# Nanobody mutations against an SsgA family regulator

The target was an SsgA family sporulation/cell division regulator from Streptosporangiaceae.

Target sequence: MTSQVRTRLTLWNVDRPEEPIVATAVYSPADPYAMRLSFPGLGEPWTFARALLAEGLEEPVGDGDVRIAPAEAEDWIEIVLFSGQPRECRLFAPRDQVTSFVDRCFRLVPLGREDEWIDWDRQIALIRGVA

Starting nanobody, numbered sequentially along the chain: EVQLVESGGGLVQPGGSLRLSCAASGYTRRLAAMGWYRQAPGKGREFVAAIDYLGRTNYADSVKGRFTISRDNSKNTVYLQMNSLRAEDTAVYYCAAHRFTDSEYGYWGQGTQVTVSS

Backbone model:
């Protein structure tokens, strides 16, 4: 029984179309509002709300350094990292890979149930008098 | 800073209906998910229903088919239509909401009392 959702996302940078990047997307109930996107050979993963990815499948949405939107071509999702900065990076992922990942995340932790994972930790702390 | 204000609670007979509202203010960007939770006297807090910005929903089994959650994104307001109310629905109902980037806990309202009694 797996306690997390993990998949590989194939990403293309328009500036280097011959060199796809295979990133790893991970979602865990231990951090139920967020997902992580790890790139090969890089340090810390990118962390952002799973809701950002889910809503970005349907319409442009952004928060801080990350923007997600349907691409002009229907089968693609645009993921922009370092949004609005000189080092901005525009990547494209297959819609079906992103959709499958999102669907699996919400099957593991349904909408509105996220705080049950967080609330248990807080409830335990409050019961033991740690504030 | 987001403030959540619930309204629409009250006293109703079994089989009756109520409509709860929760308006978010003090936040100019869209909220990700909004929902309703309830707490009966002497019991822990219980999930009731949630809805995301795109209208996708989830309901607790105990209310499915009787309660309907909806939201008006232009007003940052979430609603809970409660039909076929039963005595066990008696509780304080809390509205909750969260932002996209919250690694912190979401926002909660002060609660509104719903009492189902003969």
């Amino acid at each position: 029984m797996t306690s997390q959702v993990r998949t590989r996302l194939t990403l293309w940078n328009v500036d280097r179309p011959e060199e796809p990047i295979v990133a790893t997307a991970v979602y865990s109930p231990a951090d139920p509002y967020a997902m992580r996107l790890s790139f090969p050979g890089l340090g810390e993963p990118w962390t952002f709300a799973r809701a950002l990815l889910a809503e970005g499948l349907e319409e442009p949405v952004g928060d801080g350094d990350v923007r997600i939107a349907p691409a002009e071509a229907e089968d693609w999702i645009e993921i922009v990292l370092f949004s609005g900065q000189p080092r901005e990076c525009r990547l494209f992922a297959p819609r079906d890979q992103v959709t499958s990942f999102v669907d699996r995340c919400f099957r593991l932790v349904p909408l509105g149930r996220e705080d049950e994972w967080i609330d248990w930790d807080r409830q335990i702390a409050l019961i033991r008098g740690v504030a | 800073e987001v403030q959540l204000v619930e309204s629409g609670g009250g006293l109703v007979q079994p089989g009756g209906s109520l409509r709860l509202s929760c308006a978010a203010s003090g936040y100019t960007r869209r909220l990700a998910a909004m929902g309703w939770y309830r707490q009966a006297p002497g019991k822990g807090r219980e999930f009731v229903a949630a809805i995301d910005y795109l209208g996708r929903t989830n309901y607790a089994d105990s209310v499915k088919g009787r309660f309907t959650i909806s939201r008006d994104n232009s007003k940052n307001t979430v609603y809970l239509q409660m039909n076929s109310l039963r005595a066990e629905d008696t509780a304080v109902y809390y509205c909750a909401a969260h932002r996209f980037t919250d690694s912190e806990y979401g926002y909660w309202g002060q609660g509104t009392q719903v009492t189902v009694s003969s």

All structures and binding changes were predicted by a computational model, and none was measured.

## CDR3 and the acidic surface

F100R+E104S improved predicted binding over the starting design and was kept. In the binder's CDR3, Phe100 had lain against target Ala51, Leu52, Glu55, Val61 and Asp63. Arg100 still touched Leu52 and formed a salt bridge with Glu55, while position 104 went from no stable contact to grazing target Tyr33 and Asp115. Both mutations made the binder more positive, which plausibly suited this acidic surface, but their contributions were not separated.

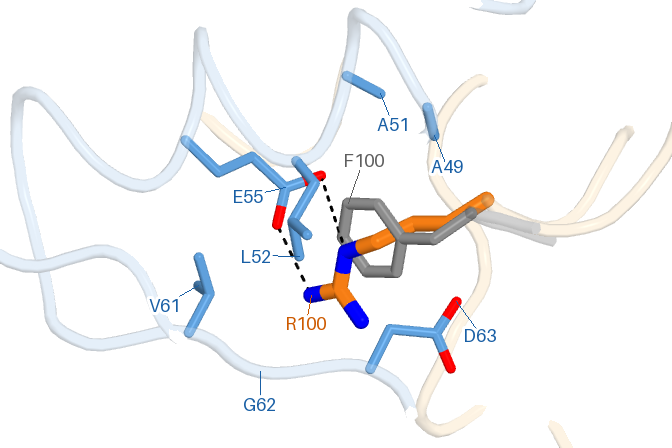
F100R near target Leu52, Glu55 and Asp63, with the old side chain gray, the new one orange and target residues blue. In every panel, a dashed line is a polar contact in that particular model; the text follows the consensus of the predictions, so the two can differ.

Adding S103R was also predicted to be beneficial, giving a new best design so far. Binder Ser103 had only brushed the target, whereas the longer, charged arginine reached a salt bridge with target Asp31, the likely source of the gain.

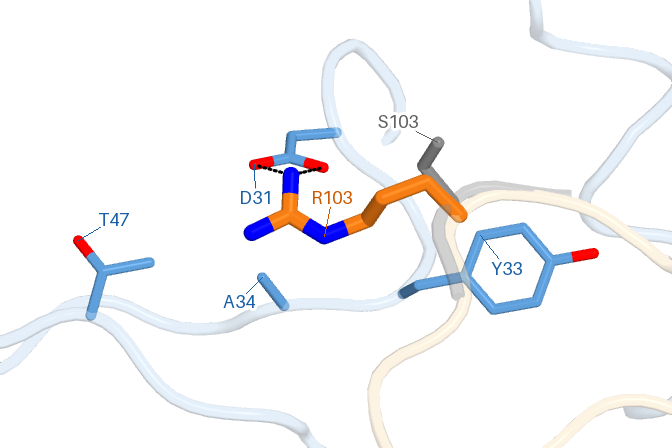
S103R with target Asp31, Tyr33, Ala34 and Thr47.

## Contacts across the three loops

Y53Q+R56I+N58A greatly reduced predicted binding. In CDR2, Tyr53 had hydrogen-bonded to target Glu59, Arg56 had rested against target Phe106, and Asn58 had hydrogen-bonded to the backbone of target Leu111. The variant could not be placed reliably, so no individual loss could be blamed.

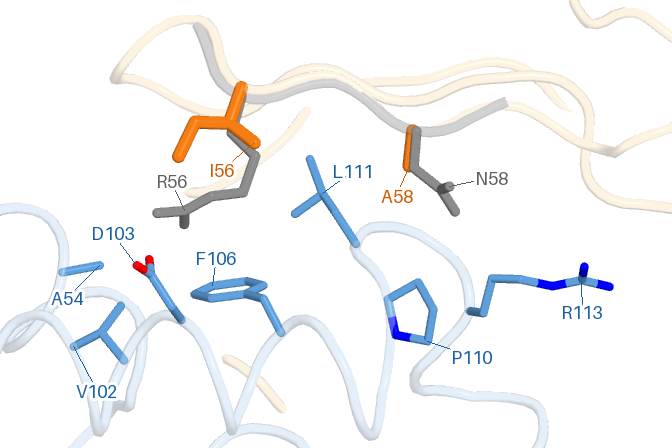
R56I and N58A overlaid on the earlier pose, near target Asp103, Phe106 and Leu111.

A33R, in CDR1, was predicted to bind far worse. Binder Ala33 had just reached target Leu111; the arginine hydrogen-bonded to target Tyr33 and formed salt bridges with Glu114 and Asp115. However, binder Arg103 lost target Asp31, and binder Arg56 and Tyr105 lost contacts too. Fitting the large side chain into these surroundings may have cost more than the new bonds returned.

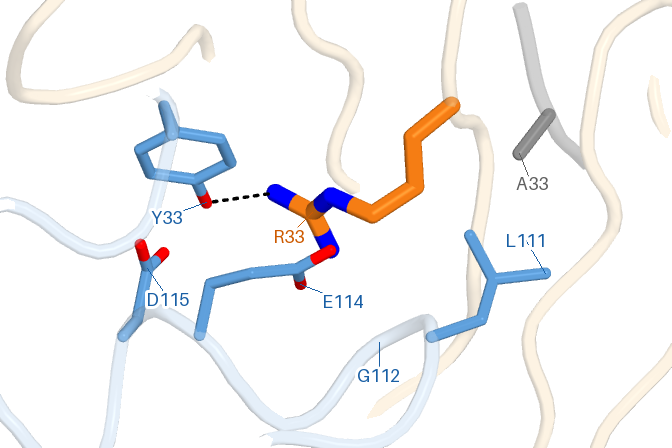
A33R with target Tyr33, Leu111, Glu114 and Asp115.

A50V+T101I+Y105L underperformed badly in silico and gave no dependable pose. Binder Ala50 had sat against target Leu111, Thr101 had skimmed target Asp63, and Tyr105 had touched target Gly112 while making backbone hydrogen bonds with Tyr33 and Asp115. Crowding at position 50 or loss of the aromatic ring could have contributed.

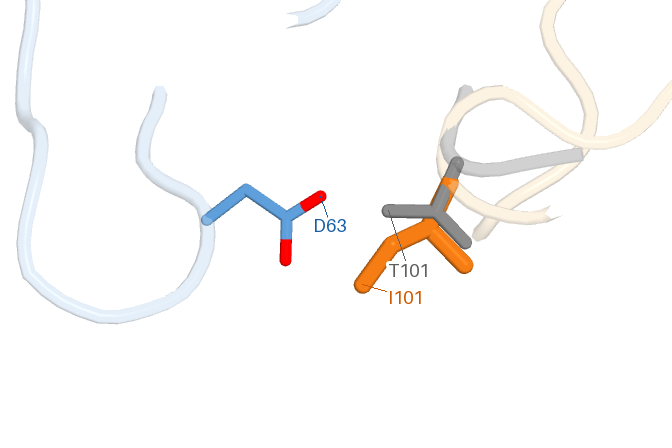
T101I overlaid on the earlier pose beside target Asp63.

R56F+R100Q was predicted to be strongly deleterious, leaving the binding mode uncertain. It replaced the binder arginine beside target Phe106 and the one that paired with Glu55 and hydrogen-bonded to the Gly62 backbone. Neither replacement carried a charge to complement the target's acids.

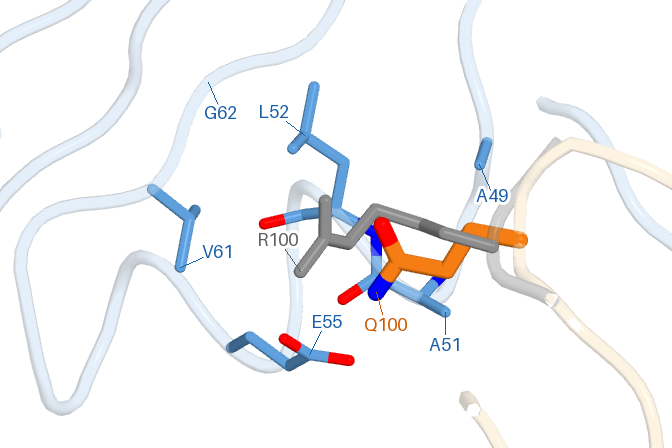
R100Q overlaid on the earlier pose, near target Leu52, Glu55 and Gly62.

With L54N+R103P+Y105V, predicted binding fell sharply. Binder Leu54 had leaned on target Glu55 and Glu58; asparagine kept Glu58 and hydrogen-bonded to the backbone of target Ala54. In CDR3, Pro103 touched target Tyr33 but could not replace the Asp31 salt bridge, and Val105 held no lasting contact. Those losses probably outweighed the new bond.

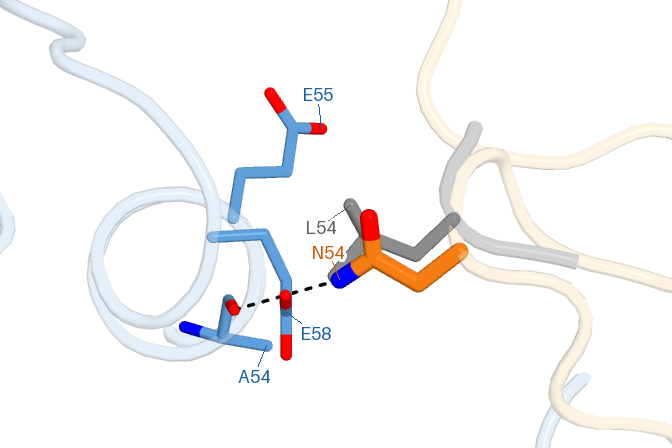
L54N with target Ala54, Glu55 and Glu58.

D52W+R56L+R100K was predicted to be very harmful, and no reliable complex emerged. It put a bulky ring where binder Asp52 had met target Leu111 and removed the arginine beside target Phe106. Lysine preserved the charge at binder position 100, though not arginine's broad hydrogen-bonding group; its own effect remained unknown.

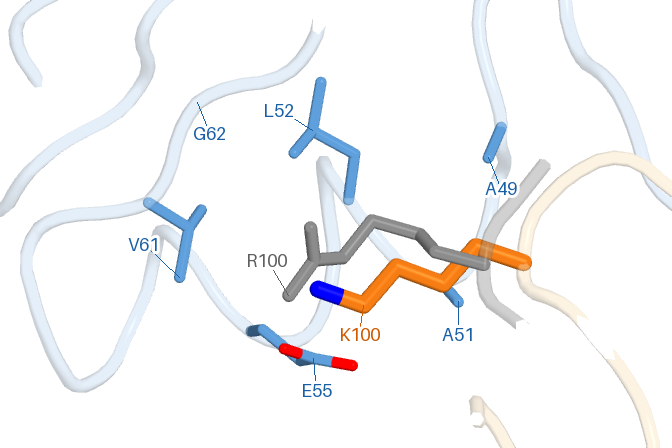
R100K overlaid on the earlier pose, near target Ala51, Glu55 and Gly62.

S104E+Y105N was predicted to bind much worse. Binder Asn105 retained the backbone hydrogen bonds and added a bond to target Asp115, but lost the tyrosine's contact with Gly112. Glu104 remained peripheral, returning a negative charge near Asp115, and binder Arg103 came close to target Arg36. Lost packing and like-charge repulsion were both plausible causes.

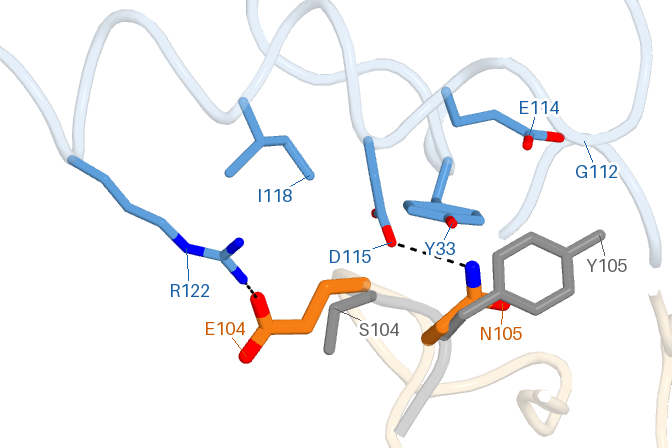
S104E and Y105N near target Tyr33, Gly112, Asp115 and Ile118.

R30H+D52L reduced predicted binding. Binder position 30 went from no persistent contact to brushing target Asp63, and Leu52 touched target Leu111 as the aspartate had. Binder Tyr53 lost target Glu55 and Arg100 lost target Ala51, suggesting an unfavorable shift despite a new contact between binder Leu54 and target Glu59.

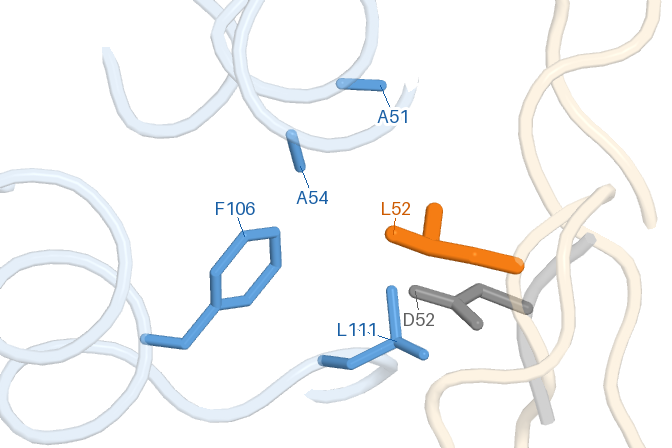
D52L with target Ala51, Ala54, Phe106 and Leu111.

## Around target Tyr33 and Glu55

A33R+L54N+H98G outperformed the best design so far in silico and replaced it. Binder Arg33 now lay against target Tyr33, a contact that His98 gave up on becoming glycine. Binder Asn54 hydrogen-bonded to the target Ala54 backbone while keeping Glu55 and Glu58, and binder Arg30 gained a salt bridge with Glu55. Since A33R alone had fared poorly, removing the histidine may have made room for it, although L54N could also have contributed.

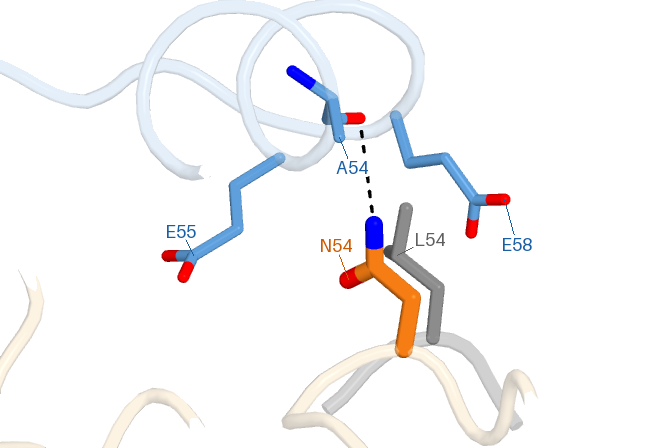
L54N beside target Ala54, Glu55 and Glu58.

The reversion R100F greatly reduced predicted binding and left the pose in doubt. Binder Arg100 had by then bridged target Glu55 and Asp63, bonded to the Gly62 backbone and touched Ala49, Ala51 and Leu52. Phenylalanine could offer only the nonpolar part of that chemistry, which likely explained the drop.

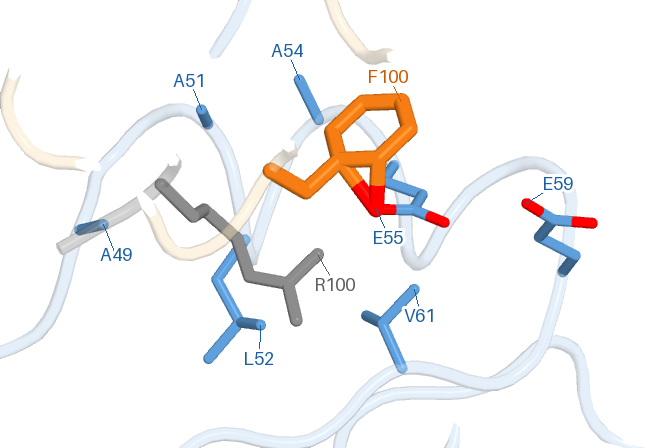
R100F with target Ala51, Leu52, Glu55 and Val61.

G106K was predicted to be helpful and was carried forward. Neither residue at this CDR3 position touched the target consistently, so contacts did not explain the gain. Added positive charge or a less flexible loop might have been responsible.

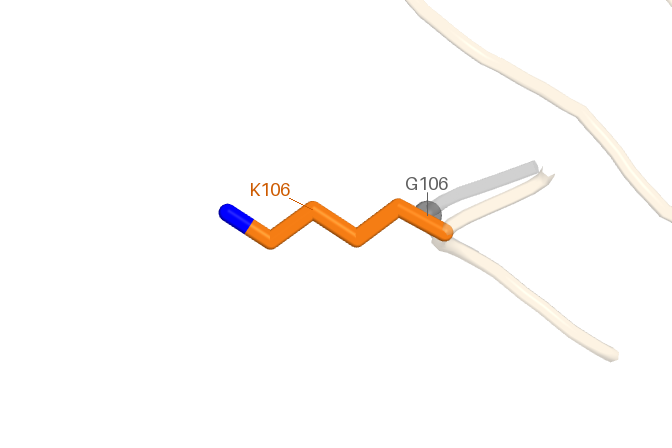
G106K, with no target residue close enough to be drawn.

R100Y+R103Y was predicted to bind far worse. Binder Tyr100 hydrogen-bonded to target Glu55 and covered nearby nonpolar residues, and Tyr103 met target Tyr33, Ala34 and Ala49. Yet the salt bridges to Glu55, Asp63 and Asp31 disappeared, as did hydrogen bonds from binder Tyr105. Aromatic packing appeared a poor substitute for charge pairing.

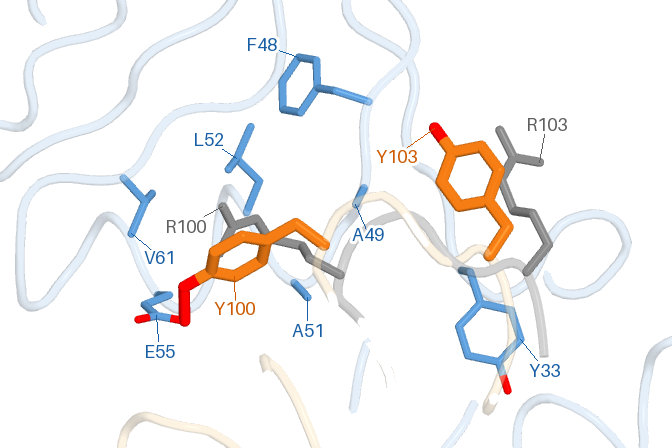
R100Y and R103Y with target Tyr33, Ala51, Leu52 and Glu55.

R33M+N54T underperformed in silico. Binder Met33 preserved the contact with target Tyr33, without the charge. The shorter Thr54 kept target Glu55 but lost Glu58 and the Ala54 backbone bond, and binder Tyr105 lost its bond with target Asp115. Weakened polar contacts may have accounted for the decline.

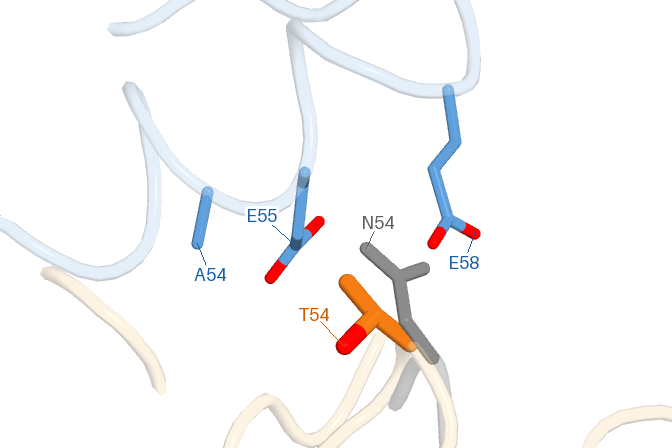
N54T with target Ala54, Glu55 and Glu58.

## The Leu111 loop and the CDR3 flank

Y105H was predicted to be strongly deleterious. Binder Tyr105 had rested on target Gly112, hydrogen-bonded to its backbone and made a backbone bond with Asp115. Histidine sustained none of this, suggesting that a smaller ring lacked the necessary reach.

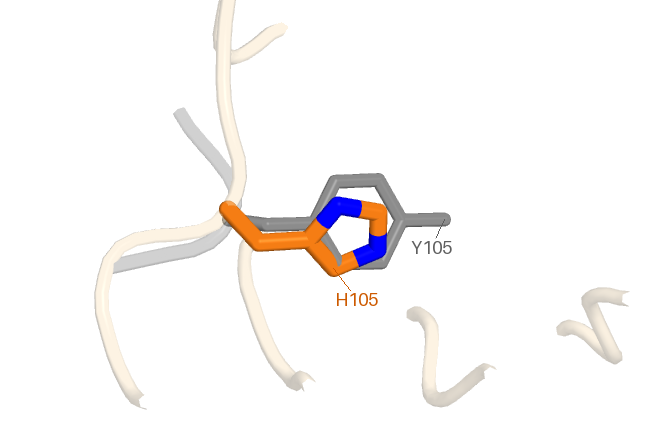
Y105H with the earlier binder overlaid on the new pose and no target residue close enough to be drawn.

A50L sharply reduced predicted binding, with no trustworthy placement of the nanobody. Binder Ala50 had already been in contact with target Leu111, so there was probably no room for leucine, consistent with the earlier design containing A50V.

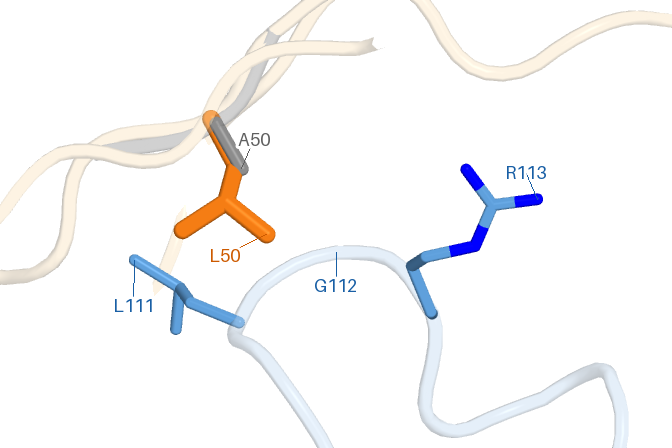
A50L overlaid on the earlier pose, near target Leu111, Gly112 and Arg113.

I51Y+R103M was predicted to be very harmful and also yielded an uncertain complex. Binder Ile51 had only grazed target Leu111, whereas Arg103 had engaged target Asp31 and Tyr33. Methionine could not form the salt bridge, and the bulky tyrosine may have distorted CDR2.

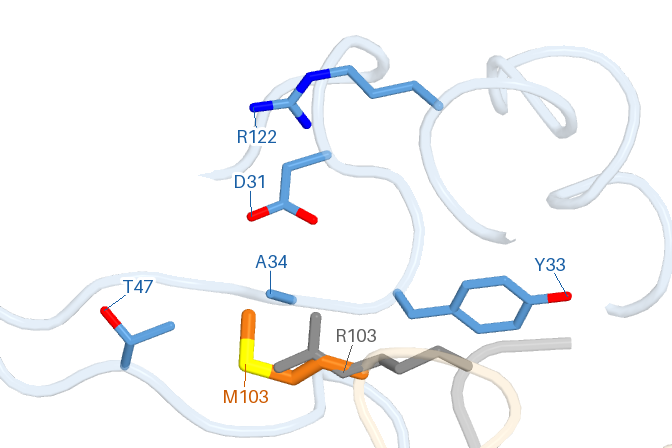
R103M with target Asp31, Tyr33, Ala34 and Thr47.

## The complete interface

The best design overall carried A33R+L54N+H98G+F100R+S103R+E104S+G106K. It was predicted to bind far better than the starting nanobody, with a confidently modelled interface.

Final sequence: EVQLVESGGGLVQPGGSLRLSCAASGYTRRLARMGWYRQAPGKGREFVAAIDYNGRTNYADSVKGRFTISRDNSKNTVYLQMNSLRAEDTAVYYCAAGRRTDRSYKYWGQGTQVTVSS

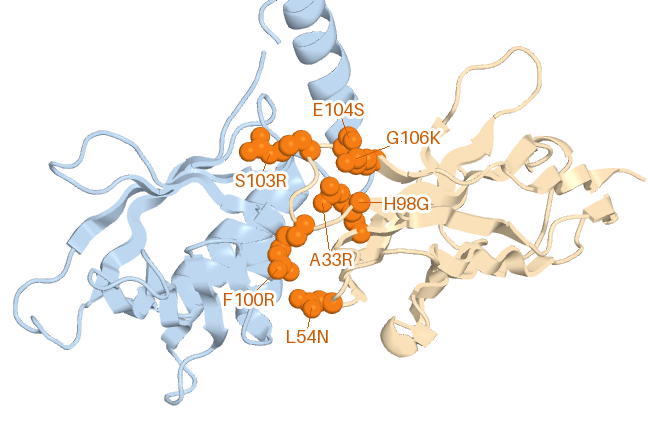
The final complex, with the target pale blue, the binder pale orange and side chains differing from the start shown as orange spheres.

The predictions favored positive side chains facing the target's acids: binder Arg100 at Glu55 and Asp63, and Arg103 at Asp31, supported by Arg30 at Glu55 and Glu59, and Arg56 at Asp103 and Phe106. Binder Arg33 against target Tyr33 was favored only together with Gly98 and Asn54, the latter bonding to the target Ala54 backbone. Lysine at binder position 106 helped without direct contact.

Around target Leu111 and Gly112, the models favored a close fit, with a small alanine at binder position 50 and the long, hydrogen-bonding tyrosine at 105. Binder Asn58 and framework Tyr37 bonded to this loop's backbone, with Asp52 and Phe47 alongside. The predictions argued against enlarging position 50, shortening position 105, or trading the CDR3 arginines for uncharged residues, even when the replacements made new contacts.